The surface this nanobody covers on the biotin carboxyl carrier protein of bacterial acetyl-CoA carboxylase is part strand and part loop. The strands offer aromatic rings set among glutamates, while the loops contribute a proline-rich, acidic stretch and a lysine.

Target sequence: MADIQSPLPGTFYHRPSPEDAPYKSKGDAVAVGDVIGLVEVMKTFIEVKSEIAGTFGDYAAGNEAAVTAGQVLATLDD

Starting nanobody: EVQLVESGGGLVQPGGSLTLSCAASGSILRFVIIAWYRQAPGKKRELVAEIRSSGSTYYMDSVKGRFTISRDNAKNSVYLQMNSLRAEDTAVYYCAAFEITRGGEVYEHWGQGTLVTVSS

Computed backbone of the complex, before any changes:
């Protein structure tokens, strides 16, 4: 099981808006560079890209949850 | 294209109350953050209050306990209830909404503002 971690403290988003689907769902293919979410710092939104390939497991941090740097945001099933 | 229209500003005595409204031309569910800013003459625009899509709110220290932000998704509107108004609350109040594209780009949507004057 591999993890995707937050690069910064901030607010984590699974999706750009309540009306959108999440960037990834369980079972989706993940390629290196795929966006899996956003971290917001003071209304600046930073893409969280996977550094690993695999199959998306689940989000570990909730949508719109406060996160710290290095916190696990999502897991991959490899 | 979303339009934001503020209303409810006016002249009020110190200690008085006003309710500001921000009406959107479309669904406010597309915005992750909706906020009230204010700008007094000769001063920088400052964040007054915000409400997130989760329902979480923030208030600047000087208004905490006096102002309340709320939203009504069915009416596509956001409100700022202002109580115990003071002379330093005099400003043009702006509604702002923040939309994020799937590519991570931020669109800011601003109203024209509504003037609040607190004076004896």
């Amino acid at each position: 099981m591999a993890d995707i971690q937050s690069p910064l403290p901030g607010t984590f988003y699974h999706r750009p808006s309540p009306e959108d689907a999440p960037y990834k769902s369980k079972g989706d293919a993940v390629a290196v560079g795929d966006v899996i979410g956003l971290v917001e710092v003071m209304k600046t939104f930073i893409e969280v890209k996977s550094e690993i390939a695999g199959t998306f497991g689940d989000y570990a941090a909730g949508n719109e949850a406060a996160v710290t740097a290095g916190q696990v945001l999502a897991t991959l099933d490899d | 294209e979303v339009q934001l229209v503020e209303s409810g500003g006016g002249l009020v005595q110190p200690g008085g109350s006003l309710t500001l409204s921000c009406a959107a031309s479309g669904s406010i569910l597309r915005f992750v953050i909706i906020a009230w800013y204010r700008q007094a003459p000769g001063k920088k625009r400052e964040l007054v209050a915000e409400i997130r899509s989760s329902g979480s709110t923030y208030y600047m220290d000087s208004v905490k306990g006096r102002f309340t932000i709320s939203r009504d998704n069915a009416k596509n509107s956001v409100y700022l209830q202002m109580n115990s108004l003071r002379a330093e609350d005099t400003a043009v109040y702006y509604c702002a909404a923040f939309e994020i594209t799937r590519g991570g780009e931020v669109y800011e949507h601003w109203g024209q503002g509504t003037l609040v004057t607190v004076s004896s």

Residues are numbered sequentially along each chain, not by an antibody scheme. All structures and effects on binding here come from computation, not measurement. Each variant is built on the best design so far, called the template, and compared with it. Mutations are always in the binder.

The first mutation, I100V, shortens a CDR3 isoleucine that rests against the target's Pro16 and Phe45. Predicted affinity rises, and this variant becomes the template. Val100 touches the same two residues, so the contacts do not explain the gain. Possibly valine, still branched and hydrophobic but one carbon smaller, fits the space more comfortably.

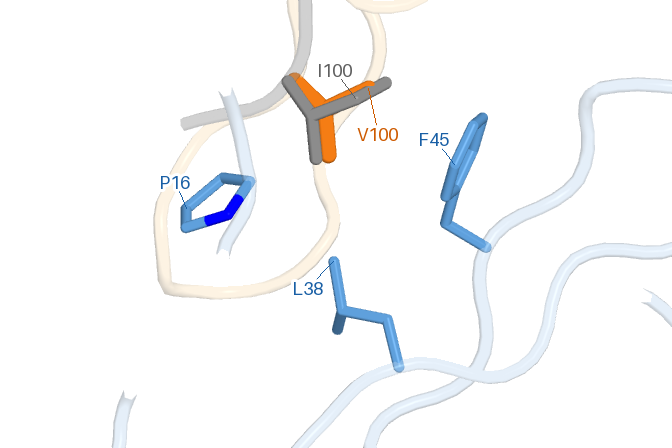
I100V beside target Pro16, Leu38 and Phe45, with the old side chain in gray, the new one in orange and target residues in blue. Each close-up shows one of several predicted models, with close polar atoms joined by dashes; the description keeps to bonds found in a majority of the models.

The next variant pairs L29R with F98I. Leu29 in CDR1 lies against target Pro18 and Glu19, and Phe98 in CDR3 against target Lys43. The pair underperforms in silico and is dropped. Arg29 keeps Glu19 but loses Pro18, Ile98 still meets Lys43, and the binder's Arg52 now sits near that lysine. Lost packing or repulsion between positive charges could be responsible, and neither mutation can be singled out.

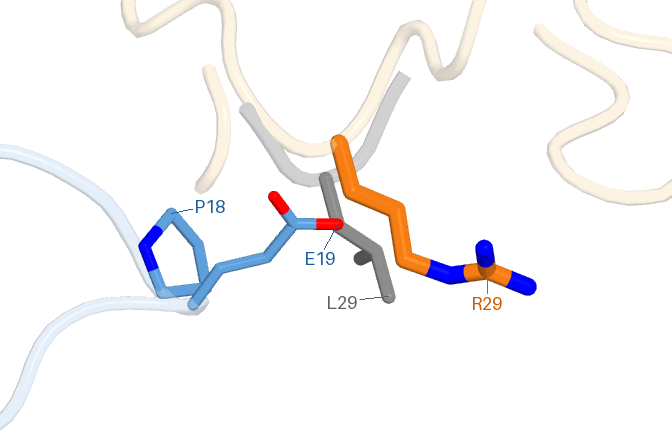
L29R with target Pro18 and Glu19.

V32I enlarges a CDR1 valine that contacts the rings of target Tyr13 and Phe45. It is predicted to diminish binding, so Val32 stays. Ile32 retains both partners and also reaches target Pro16. An added contact need not be favorable, and the extra carbon may crowd the loop.

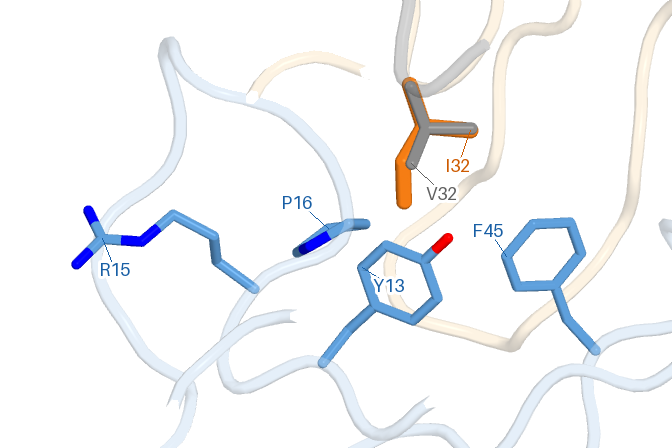
V32I among target Tyr13, Arg15, Pro16 and Phe45.

R52H and V106F come together. Arg52 in CDR2 forms a hydrogen bond to target Tyr13 and a salt bridge to target Glu40, while Val106 in CDR3 leans on target Phe45. Predicted affinity falls steeply, and the template stands. The variant cannot be placed reliably on the target, so its contacts are unknown. Histidine, shorter and mostly neutral, would be a poor salt bridge partner, though the bulk of Phe106 may also matter.

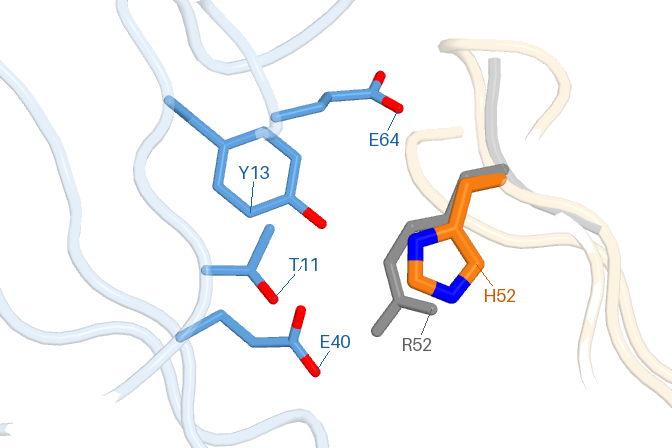
R52H overlaid on the template's pose, near target Thr11, Tyr13, Glu40 and Glu64.

Another variant combines I33V and R102W. Ile33 in CDR1 touches target Lys43. Arg102 in CDR3 lies along target Pro16 and Tyr23, hydrogen bonds to the backbone of target Ala21, and uses its own backbone to bond with Tyr23. The combination underperforms in silico and is set aside. Trp102 keeps the Pro16 and Tyr23 contacts and adds target Asp20, but loses the Ala21 bond. Val33 still touches Lys43, which the binder's Arg52 again approaches. Giving up a hydrogen bond and a positive charge beside an acidic loop is one plausible cost.

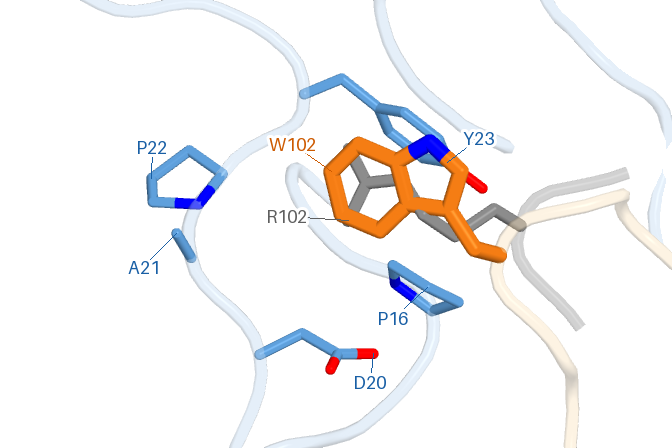
R102W with target Pro16, Asp20, Ala21, Pro22 and Tyr23.

E50A removes the CDR2 carboxylate that forms a salt bridge with target Lys43. This is predicted to diminish binding greatly, and Glu50 is retained. No dependable model of the complex emerges, but the likely explanation is that the lysine needs an opposite charge when hydrophobic binder residues surround it.

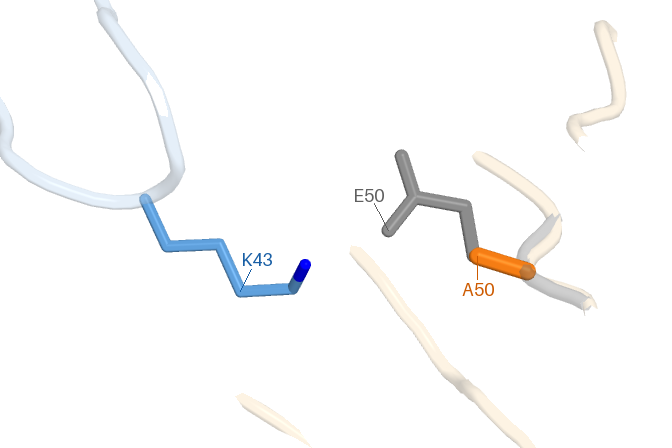
E50A overlaid on the template's pose, beside target Lys43.

L29R is next paired with I33T, altering the CDR1 leucine that meets target Pro18 and Glu19 and the isoleucine that meets target Lys43. Predicted affinity falls, and neither mutation is kept. Arg29 only grazes its partners, while Thr33 stays against Lys43. Elsewhere, the binder's Arg30 and Arg52 gain hydrogen bonds to target Ser17 and Thr11 respectively, but its Arg102 loses the backbone bond to target Tyr23 and its Glu50 nears the like-charged target Glu40. This rearrangement appears to cost more than it returns.

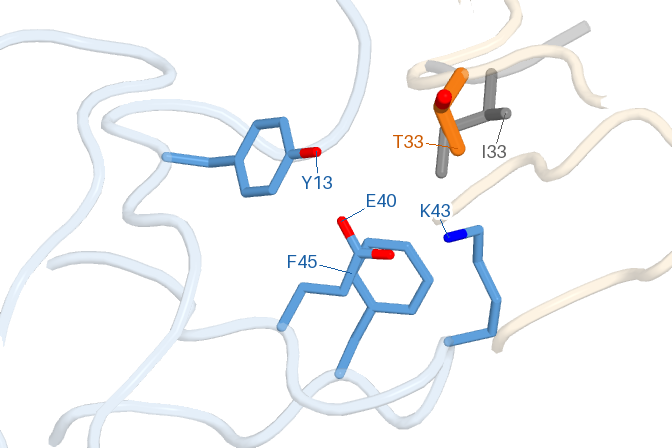
I33T among target Tyr13, Glu40, Lys43 and Phe45.

S27N and V32T both lie in CDR1, where Ser27 hydrogen bonds to target Glu19 and Val32 contacts target Tyr13 and Phe45. Together they are predicted to boost binding greatly, and both join Val100 in the template. Asn27 hardly reaches Glu19. Thr32 keeps both aromatic contacts and adds a hydrogen bond to the backbone of target Pro16. The binder's Leu29 also gains a backbone-to-backbone bond with Glu19, and its Arg52 settles against target Glu64. Threonine offers a hydroxyl within roughly the shape of valine, an attractive explanation, although this variant alone cannot apportion the credit.

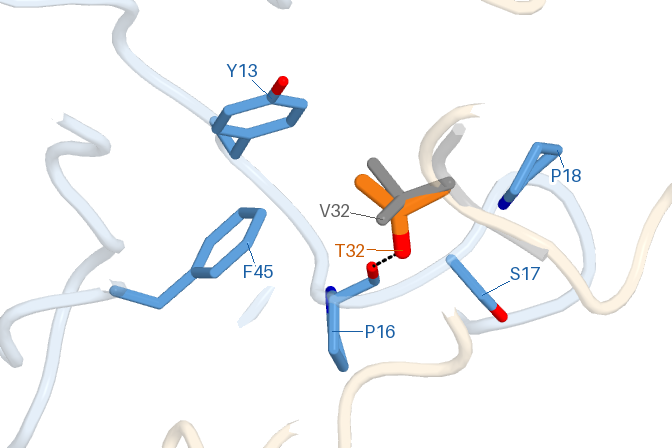
V32T with target Tyr13, Pro16, Ser17, Pro18 and Phe45.

On this template, I33H and V106D replace the hydrophobic residues touching target Lys43 and Phe45 respectively. The variant underperforms badly in silico and is discarded. Its position on the target is uncertain. Aspartate would put a charge against a nonpolar ring, and histidine may fit poorly beside the lysine, so either could contribute.

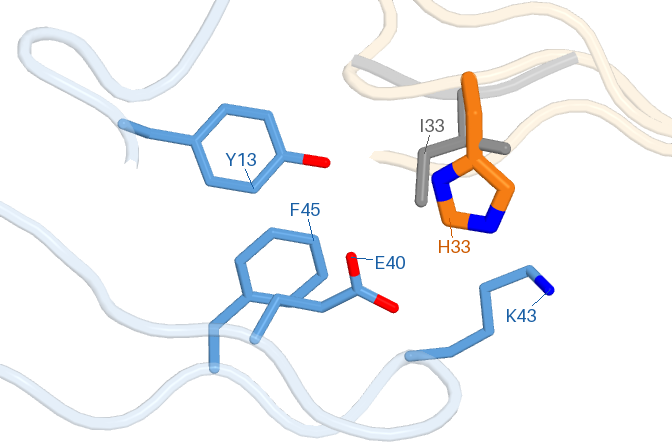
I33H overlaid on the template's pose, among target Tyr13, Glu40, Lys43 and Phe45.

I33N changes the same neighbor of target Lys43, while T101M changes a CDR3 threonine that only brushes target Pro16, Tyr23 and Leu38. Predicted affinity falls sharply, leaving the template as it is. Asn33 trades the lysine contact for a hydrogen bond to target Glu40, and Met101 merely skims Pro16. The binder's Arg52 and Val100 pick up target Thr11 and Leu38 respectively, but its Glu50 approaches Glu40 and its Arg102 loses the backbone bond to Tyr23. Those two liabilities also accompany I33T, hinting that a polar residue at position 33 unsettles the interface.

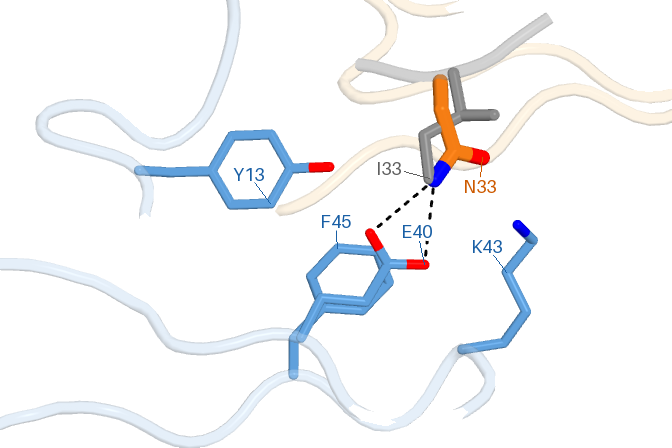
I33N with target Tyr13, Glu40, Lys43 and Phe45.

S54R replaces a CDR2 serine that nestles against target Glu64 and hydrogen bonds to it through both backbone and side chain. The mutation is predicted to diminish binding severely, so Ser54 remains. There is no trustworthy bound arrangement to inspect. Although arginine complements glutamate in charge, it is probably too long to reproduce such close-range bonding.

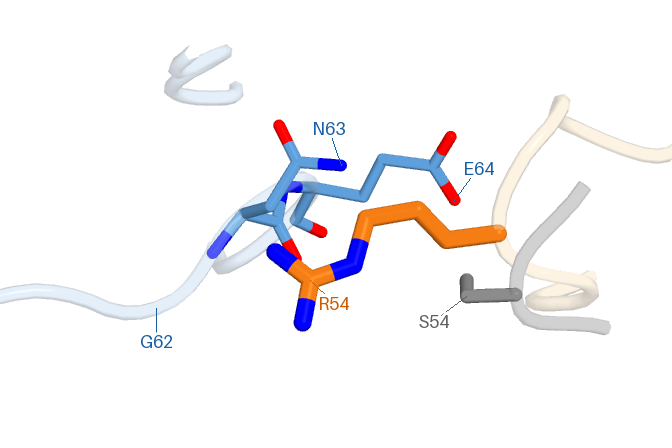
S54R overlaid on the template's pose, near target Gly62, Asn63 and Glu64.

R30F puts an aromatic ring in place of a CDR1 arginine lying against target Glu19. It underperforms in silico and is not carried forward. Phe30 still touches Glu19, and the binder's Leu29 now presses on it too. Since packing is preserved, the loss may reflect weaker electrostatic attraction to the acidic loop.

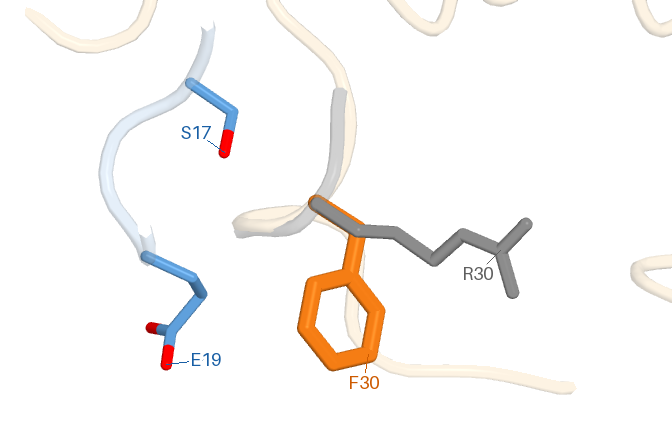
R30F beside target Ser17 and Glu19.

V100L revisits the CDR3 position that contacts target Pro16 and Phe45. Predicted affinity falls a long way, and Val100 is kept. The variant yields no reliable placement. With valine ahead of isoleucine and far ahead of leucine, the site seems to prefer a compact side chain that branches next to the backbone.

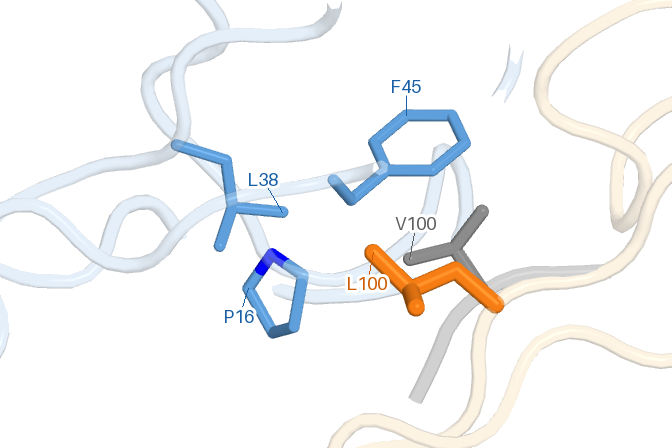
V100L with target Pro16, Leu38 and Phe45.

L29R now appears alone, in a template where Leu29 rests on target Pro18 and shares a backbone hydrogen bond with target Glu19. It is predicted to diminish binding, and leucine stays. Arg29 makes only glancing contact with target Ser17, Pro18 and Glu19, and the backbone bond is gone. All the Arg29 variants lose close packing with the proline, suggesting that this contact is worth more here than an added positive charge.

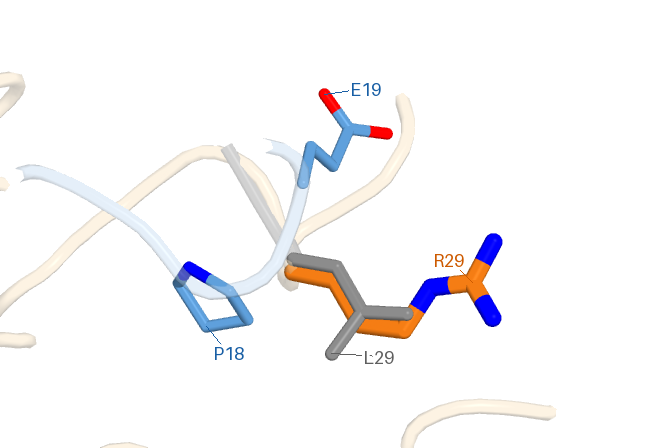
L29R next to target Pro18 and Glu19.

I33F and F98P change the CDR1 and CDR3 residues that both lie against target Lys43. This variant underperforms by a wide margin in silico, and the template is unchanged. How it would sit on the target is unresolved. Phenylalanine may be too bulky at position 33, while proline removes a ring-shaped aromatic surface and could distort the base of CDR3.

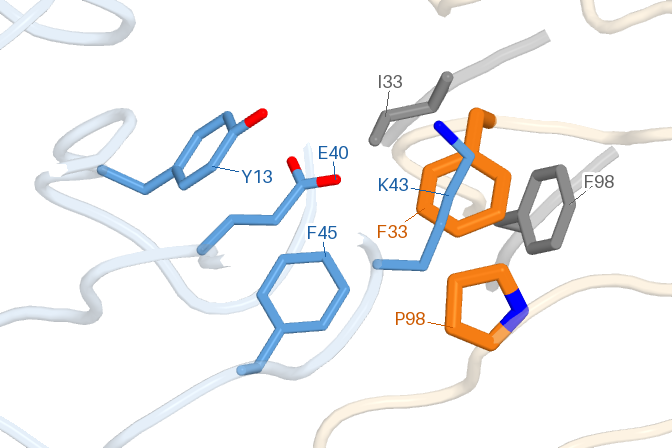
I33F and F98P with target Tyr13, Glu40, Lys43 and Phe45.

N27S restores the original serine where Asn27 lightly touches target Glu19. Predicted affinity is essentially unchanged, and the template keeps Asn27. Ser27 likewise only brushes Glu19, without its former hydrogen bond. The reversion separates the earlier pair: since either residue serves at position 27, the large gain is attributable to V32T.

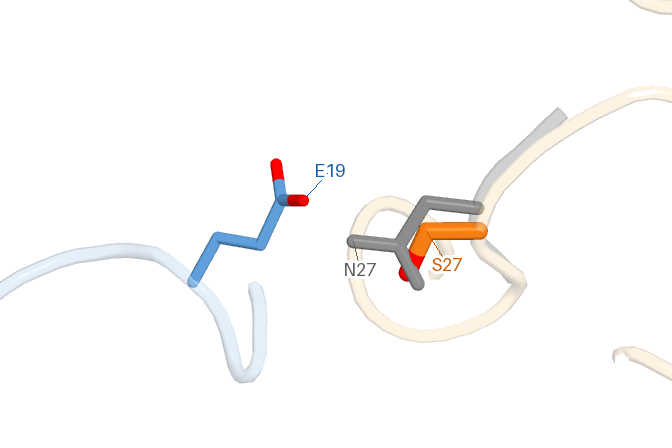
N27S beside target Glu19.

The best design overall carries S27N, V32T and I100V. It far outperforms the starting nanobody in silico, and its interface is modelled with moderate confidence.

Final sequence: EVQLVESGGGLVQPGGSLTLSCAASGNILRFTIIAWYRQAPGKKRELVAEIRSSGSTYYMDSVKGRFTISRDNAKNSVYLQMNSLRAEDTAVYYCAAFEVTRGGEVYEHWGQGTLVTVSS

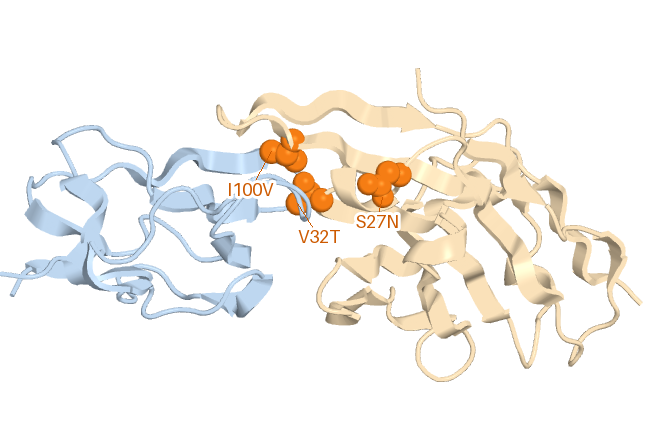
The whole final complex, with the target in pale blue, the binder in pale orange and the side chains that differ from the start as orange spheres.

Against this target, the predictions favor compact, branched side chains near its Pro16 and Phe45. Valine suits binder position 100, and threonine suits position 32, where it can touch the aromatic rings while bonding to the target backbone. They also favor keeping Glu50 opposite target Lys43 and a small hydrogen-bonding Ser54 against target Glu64. Along the acidic loop, the binder does best with a hydrophobic Leu29 and a positive Arg30, while position 27 accepts serine or asparagine.

Paired mutations give less direct support for the binder's Arg52 bridging to target Glu40, its Arg102 bonding to the loop, its hydrophobic Ile33 and Phe98 flanking target Lys43, and its Val106 against target Phe45. The predictions disfavor extra bulk at positions 32, 54 and 100, the removal of salt bridges, and probably polar residues at position 33. Nor do they reward introducing arginine simply because a target glutamate is near, when it displaces a side chain that already fits.